Side-chain edits in a minibinder against a Campylobacter putative methyltransferase

The target is a putative methyltransferase from Campylobacter, with this sequence: MKYDGYIQSSNYGDLYFDTLQPNIINFNLIFAGFKPIKNKHYLELGFGMGRSLLTHAVSNEGHFVGTDFNENQVAFAKNICEQTKISNLTLYADSFEQLLERFRKMRAKGEEVGFDFIVLHGIYCWVNEENHQIILSIIKEFLREGGVVYVSYNCLPGRSISMDARHIFKLYSQNENTEDFDKIFSFTEKFAKLDIENDINKNILGTINAHRHSNPICCVHEFLCDSWYLPYFSDMAETMKKRGGGGI

The binder starts from this sequence: NNDNDIVGLDIFVIDDEDDGKPRRYVFILMQFASGEMIMLIIRLSADDTDEEIRRLIERARRLRQ

Here is the predicted structure of the unmutated complex.
């Protein structure tokens, strides 16, 4: 199965993530030695069914904005918002490109557009190269001074992942043109069992055992997509260095 | 072994320029024993000094222990 640069887990969109709450993000900042941020404006990219975003909007001061390109999920979240009479929340059904254009148009008309928090949770495999650059533009243009971007990735919680296993999964997937994890795990397991006293092979088997019953869509995200974390992180740092680099 | 233990940490500063004005960001990358990965990108204030930023980075690095 091939995804058009976007993969969405149905279980992912229906979950509540309290770690995205402004107060919890501020708690992490304080532990890291940074000053907390007063929430005036909060943006979530890819809010799914809206469980987290709506809950945060009703339980916190400030203005909350979110977008998700799935019109059915946005309609669901808007219906809840209307029923509960939430007044500090704006929901869009924009692609990231449409959202960037919307914010630019609002600013051009004299509106103050800027965010203290920009949050991306669990949308790693949704970010292809085009959307990566658009998200960078949103951050550069609309993250307020003193603001924070929070990004988390947790499609397969609670497990260490062998890099050697990931490499073999990718090679097999590419050579056989398949994303079938029954086949990928079966091949890799046979390879690793050729020498089970090898510590590398033990780690590969551990990775297979930890994920054999995982959601196949999450396995595609975790193992077969290039880590947006590594290329996104690398691309962002590299792009910023080219414009005016220098470290401390 | 606690799932909330930090097993990987990287911190660095990126300088950028917008319309001739410097912008500074601190990137904090955390990997937890649970496998969860969290990245924070903090846009520094123009008033933050190099010494204040250095102290913040040193404090954040001590969480690595």
């Amino acid at each position: 199965m091939k995804y058009d640069g976007y993969i969405q887990s149905s279980n992912y969109g229906d979950l509540y993530f309290d770690t995205l709450q402004p107060n919890i993000i501020n708690f992490n900042l304080i532990f890291a030695g940074f000053k907390p941020i007063k929430n005036k404006h909060y943006l979530e990219l890819g809010f799914g069914m809206g469980r987290s975003l709506l809950t945060h909007a009703v339980s916190n001061e400030g203005h909350f904005v979110g977008t998700d390109f799935n019109e059915n999920q946005v309609a669901f979240a808007k219906n809840i918002c209307e029923q509960t009479k939430i007044s500090n929340l704006t929901l869009y059904a924009d692609s990231f490109e449409q959202l960037l254009e919307r914010f630019r148009k609002m600013r051009a008309k004299g509106e103050e557009v800027g965010f203290d928090f920009i949050v991306l949770h669990g949308i790693y495999c949704w970010v292809n190269e085009e959307n990566h650059q658009i998200i960078l533009s949103i951050i550069k243009e609309f993250l307020r001074e003193g603001g924070v971007v929070y990004v988390s990735y947790n499609c397969l919680p609670g497990r260490s992942i062998s890099m050697d296993a990931r490499h073999i999964f990718k090679l097999y997937s590419q050579n056989e043109n398949t994303e079938d994890f029954d086949k990928i795990f079966s091949f890799t397991e046979k390879f690793a069992k050729l020498d089970i006293e090898n510590d590398i092979n033990k780690n590969i088997l551990g990775t297979i055992n930890a994920h054999r019953h995982s959601n196949p869509i999450c396995c595609v995200h975790e193992f077969l997509c290039d880590s947006w974390y590594l290329p996104y992180f690398s691309d962002m740092a590299e792009t910023m260095k080219k414009r005016g680099g220098g470290g401390i | 072994n606690n799932d909330n233990d930090i097993v990987g940490l990287d911190i660095f500063v990126i300088d950028d320029e917008d319309d001739g004005k410097p912008r500074r960001y601190v990137f904090i990358l955390m990997q937890f024993a649970s496998g969860e990965m969290i990245m924070l990108i903090i846009r520094l204030s123009a008033d933050d000094t190099d010494e204040e930023i250095r102290r913040l980075i040193e404090r954040a690095r001590r969480l690595r222990q």

All structures and outcomes described here are computed by a model that predicts structures, and none has been tested experimentally.

What happens when the starting binder, which serves as the first parent, takes R to M at position 24 and Y to T at position 25? Both lie in its second strand, where R24 makes no lasting contact with the target and Y25 rests against target M240.

The pair is predicted to be deleterious, so the parent is kept. T25 hydrogen-bonds to the backbone of target I248, and the binder shifts, gaining packing around target F233 and M236 but losing its polar links to target K140. Removing a large ring from the hydrophobic M240 may unsettle the fit, although neither edit is tested alone.

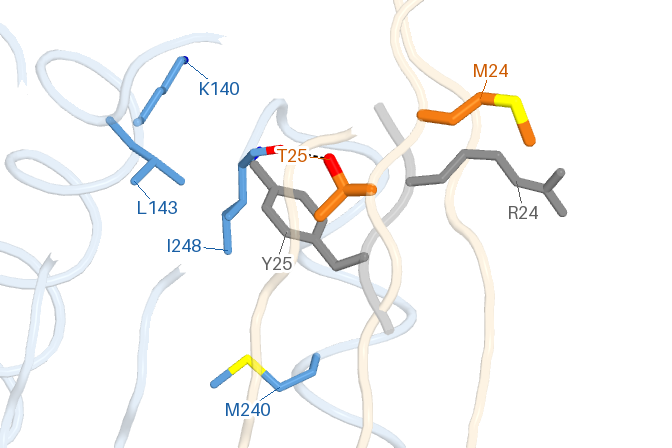
Y to T at position 25 and R to M at position 24, with old side chains in gray, new ones in orange, and target K140, L143, M240 and I248 in blue. The close-ups each come from a single predicted structure, whose polar contacts are dashed; a bond that most other predictions lack is treated as absent in the text.

Does I to V at position 42 matter? This isoleucine, in the binder's third strand, touches target L29 and F34.

The edit is predicted to be neutral and is not carried forward. Valine, one carbon smaller, still meets target F34 but no longer reaches target L29, which suggests that the lost contact contributes little.

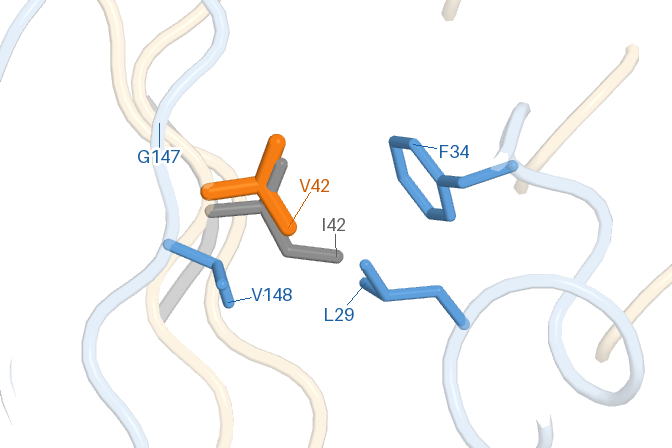
I to V at position 42, shown with target L29, F34 and V148.

Binder D18, in the first strand, has no consistent partner on the target. What does D to F at position 18 do?

Predicted affinity increases, and this candidate becomes the parent. The new ring lies against target E141. Glutamate has a short hydrocarbon stem that can support such packing, and removing a negative charge near it may also ease repulsion.

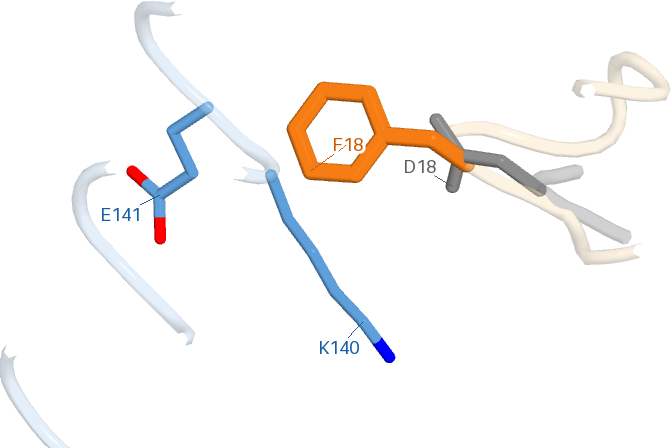
D to F at position 18, with target K140 and E141.

How does a candidate fare with I to M at position 14 and L to R at position 63? In the parent, I14 in the first strand contacts target K241, while L63 in the helix sits against target F31 and A32.

It performs much like the parent in silico, and neither edit is retained. M14 reaches target R243 and G244, and R63 donates a hydrogen bond to the backbone of target F31. Each position trades old contacts for new ones, possibly of similar worth.

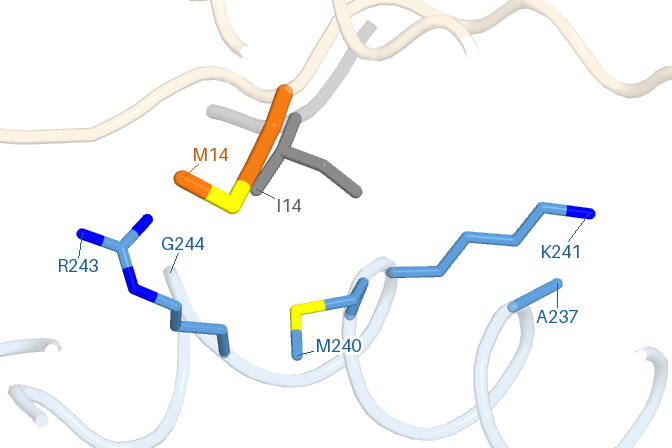
I to M at position 14, with target K241, R243 and G244.

What follows from M to W at position 39 together with R to N at position 59? Binder M39, in the third strand, both packs against target V151 and hydrogen-bonds to it backbone to backbone. R59, in the binder's helix, lies on target A32 and G33.

Predicted affinity is essentially unchanged, so the parent stays. W39 keeps both interactions with target V151, N59 only grazes target A32, and binder V13 picks up target I248. Strand pairing uses main-chain atoms, which may explain why a much larger side chain is accommodated.

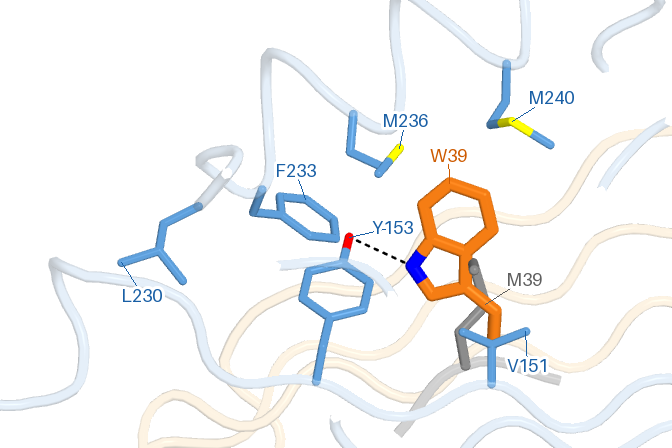
M to W at position 39, with target V151, Y153, F233 and M236.

Is the answer different for M to I at position 39 alone? The methionine again starts with backbone and side-chain contacts to target V151.

This edit is also predicted to be tolerated, with no gain, and M39 remains. Isoleucine preserves the backbone hydrogen bond but gives up the packing. Taken with the tryptophan candidate, this suggests that the exact hydrophobic side chain matters little while the strands stay paired.

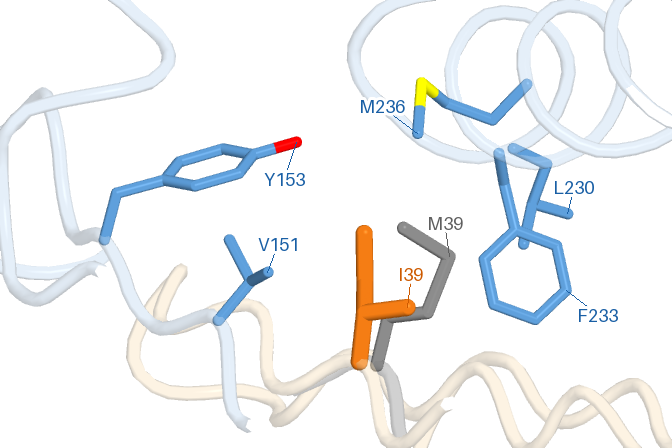
M to I at position 39, with target V151, Y153 and F233.

Binder L63 leans on F31 and A32 in a target helix. What is the effect of L to I at position 63?

The swap is expected neither to help nor to hurt, and it is left behind. I63 touches the same two residues. The side chains share their size and hydrophobic character, and this patch seems indifferent to where they branch.

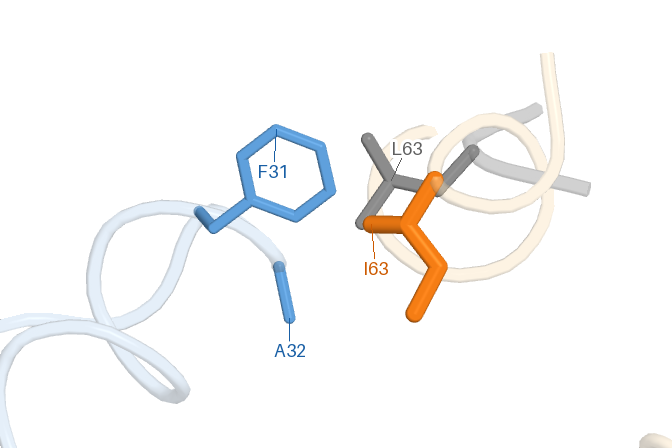
L to I at position 63, with target F31 and A32.

What comes of combining I to M at position 38 with S to R at position 45? I38, in the binder's third strand, contacts target Y150, and S45, in the loop that follows, contacts target E145.

The combination is predicted to be neutral, leaving the parent in place. M38 stays on target Y150, while R45 spans target E145 and G146. Arginine might be expected to pair with the glutamate, but no salt bridge appears, and the wider contact brings no evident benefit in this pairing.

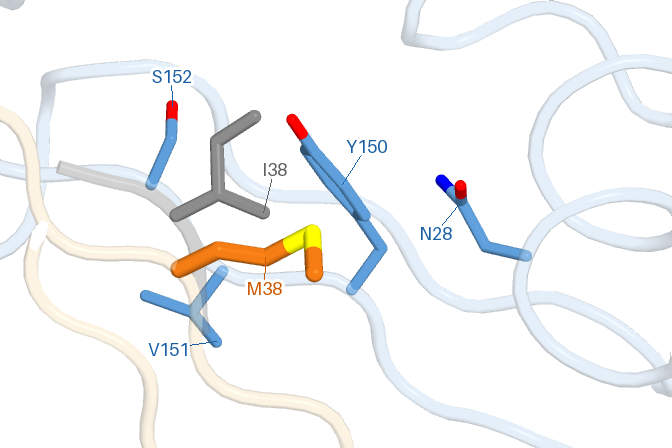
I to M at position 38, with target N28, Y150 and S152.

How does S to Y at position 45 compare? The small loop serine it replaces touches only target E145.

This candidate outperforms the parent in silico and takes its place. Y45 covers target E145 and G146, and binder I42 gains contact with target V148. Arginine reaches the same two loop residues, so reach alone is an unlikely explanation. A flat, rigid ring may settle better against a surface that glycine leaves open.

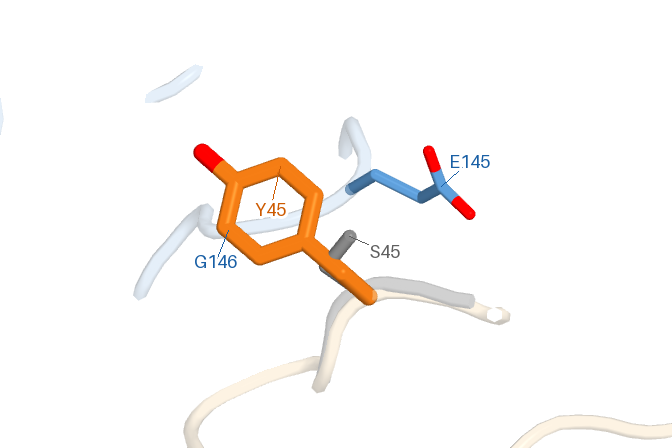
S to Y at position 45, with target E145 and G146.

What if V to L at position 26 accompanies A to I at position 60? V26, in the binder's second strand, touches target F34. A60, in its helix, rests on target A32 and shares a backbone hydrogen bond with it.

Together the edits are predicted to be advantageous, and both enter the new parent. L26 stays on target F34, and I60 leaves target A32 to join it. Elsewhere, binder Y45 packs against target K35, binder D48 forms a salt bridge with that lysine, and binder I14 meets target M240, while binder I42 loses target L29. Fuller burial of the F34 ring is a plausible cause, but the credit cannot be assigned to either edit.

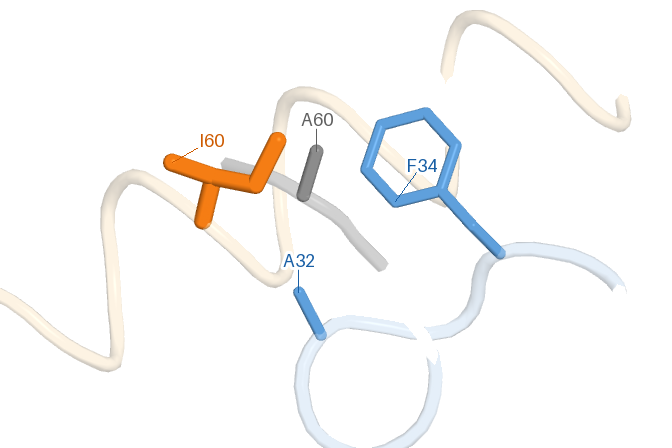
A to I at position 60, with target A32 and F34.

D16, in the binder's first strand, forms a salt bridge with target K140. How does the design respond to D to N at position 16?

Predicted affinity holds about level, and the parent keeps D16. The uncharged asparagine loses the bridge and instead lies against target I248, hydrogen-bonding to its backbone. Either the new contact compensates or the bridge is worth little, as is common for charge pairs exposed to water.

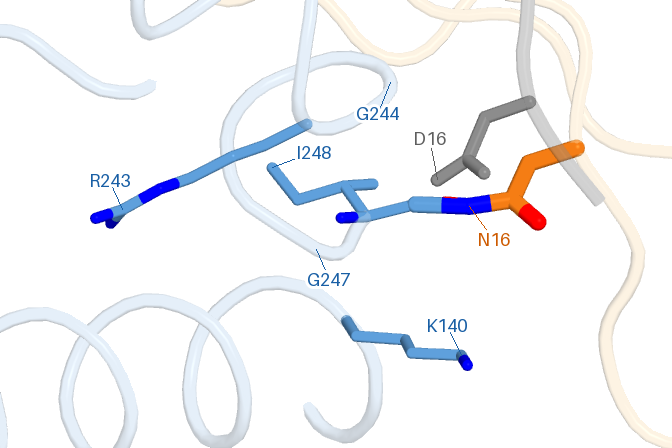
D to N at position 16, with target K140 and I248.

Where do Y to F at position 45 and L to R at position 56 lead? The parent's Y45 touches target K35, E145 and G146, and its helix residue L56 covers target G33 and F34.

The candidate roughly matches the parent in silico and is not adopted. F45 holds target E145 and G146 but not K35, while R56 keeps the leucine's contacts and adds a hydrogen bond to the backbone of target G33. Binder D48 loses its salt bridge, and binder I60 moves from target F34 to A32, which binder L63 no longer touches. The ring at position 45 may matter more than its hydroxyl, though the two edits could offset each other.

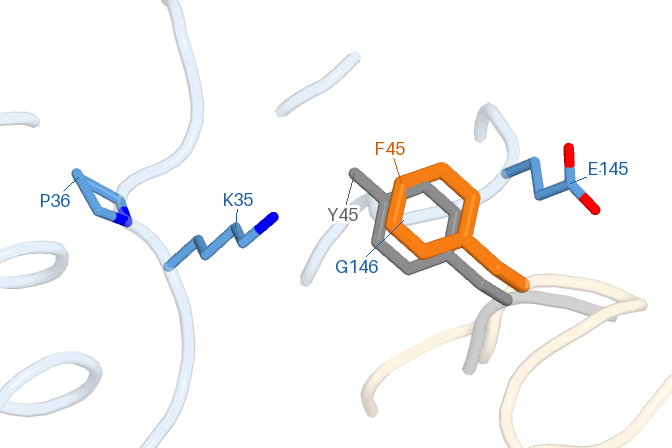
Y to F at position 45, with target K35, E145 and G146.

Does L to F at position 40 alter the prediction? This leucine, in the binder's third strand, lies against target Y150.

The larger residue is predicted to be tolerated without benefit, so L40 stays. F40 also meets target Y150. Binder D10 gains contact with target F233 as binder M39 loses it, and binder I14 slips off target M240. The extra bulk seems to redistribute packing without improving it.

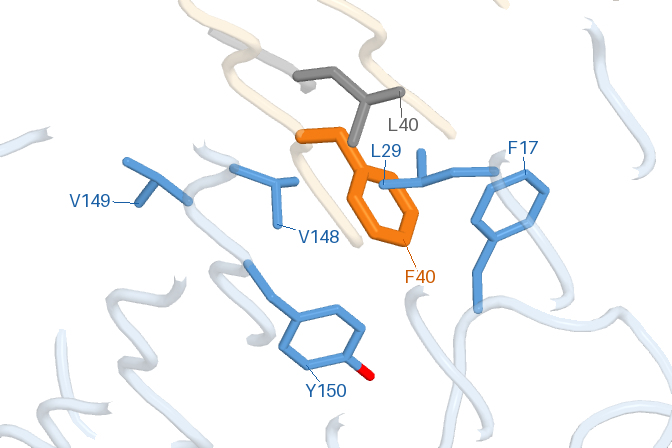
L to F at position 40, with target L29, V148 and Y150.

Binder L26 sits against the ring of target F34. What results from L to E at position 26?

The edit is predicted to be neutral, and the parent is unchanged. E26 still contacts target F34, and binder I42 regains target L29. Glutamate may offer its hydrocarbon stem to the ring while its charge faces water. Leucine therefore appears dispensable here, at least with I60 present in the binder.

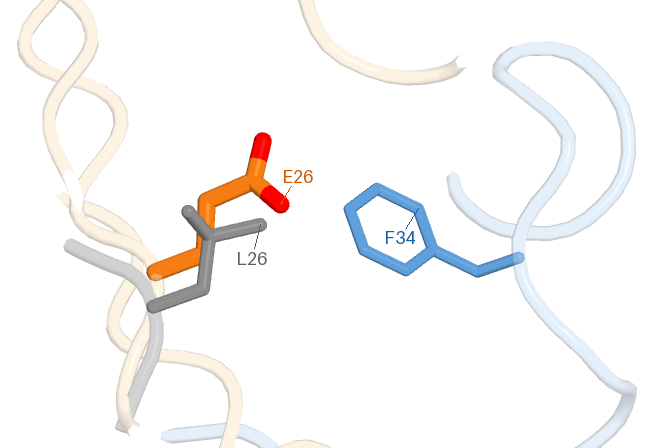
L to E at position 26, with target F34.

What about D to E at position 16, which lengthens the binder side chain that pairs with target K140?

There is no appreciable change in predicted affinity, and the edit is set aside. E16 keeps the salt bridge and also packs along the lysine. Since aspartate, asparagine and glutamate all fare alike, this position appears permissive toward such polar residues.

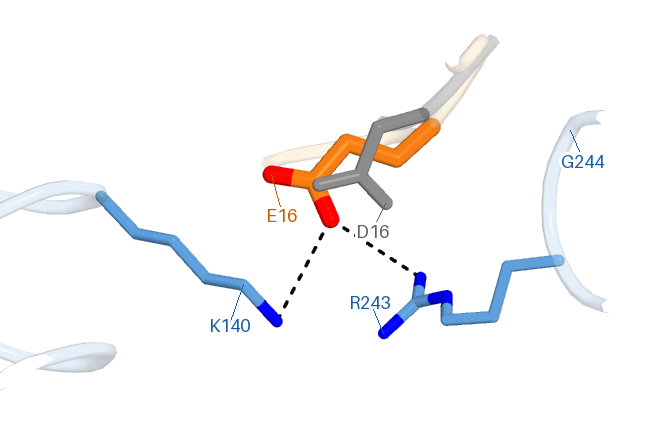
D to E at position 16, with target K140, R243 and G244.

The best design overall carries D to F at position 18, V to L at position 26, S to Y at position 45 and A to I at position 60. It far outperforms the starting binder in silico, and its interface is predicted with confidence. Its sequence is: NNDNDIVGLDIFVIDDEFDGKPRRYLFILMQFASGEMIMLIIRLYADDTDEEIRRLIERIRRLRQ

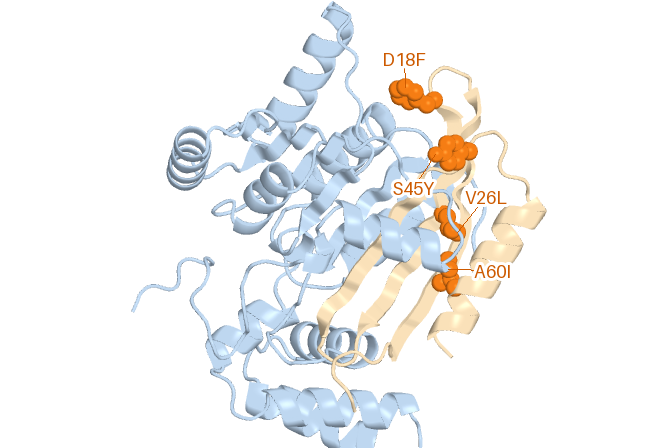
The whole final complex, with the target in pale blue, the binder in pale orange and the side chains that differ from the start as orange spheres.

The predictions favor a binder whose third strand pairs with the target, using the backbones of positions 37, 39, 41 and 43 against target Y153, V151, V149, G147 and G146. Hydrophobic side chains suit positions 37 to 42, and the swaps tried among them bring no gain. Binder F12, I14, F27 and L29 add nonpolar cover for target F233, A237, M240 and K241, while binder R23 and R43 hydrogen-bond to the target backbone.

Around that core, the predictions favor phenylalanine over aspartate at position 18, beside target E141, and an aromatic ring at position 45, over target E145 and G146. They also favor enclosing target F34 with side chains that offer hydrocarbon surface at binder positions 26, 28, 42, 56 and 60, although charged residues with nonpolar stems are tolerated at 26 and 56. The salt bridge at position 16 appears optional. The change to avoid is shrinking binder Y25 to threonine together with replacing binder R24 by methionine, which removes a ring from target M240, shifts the binder and lowers predicted affinity.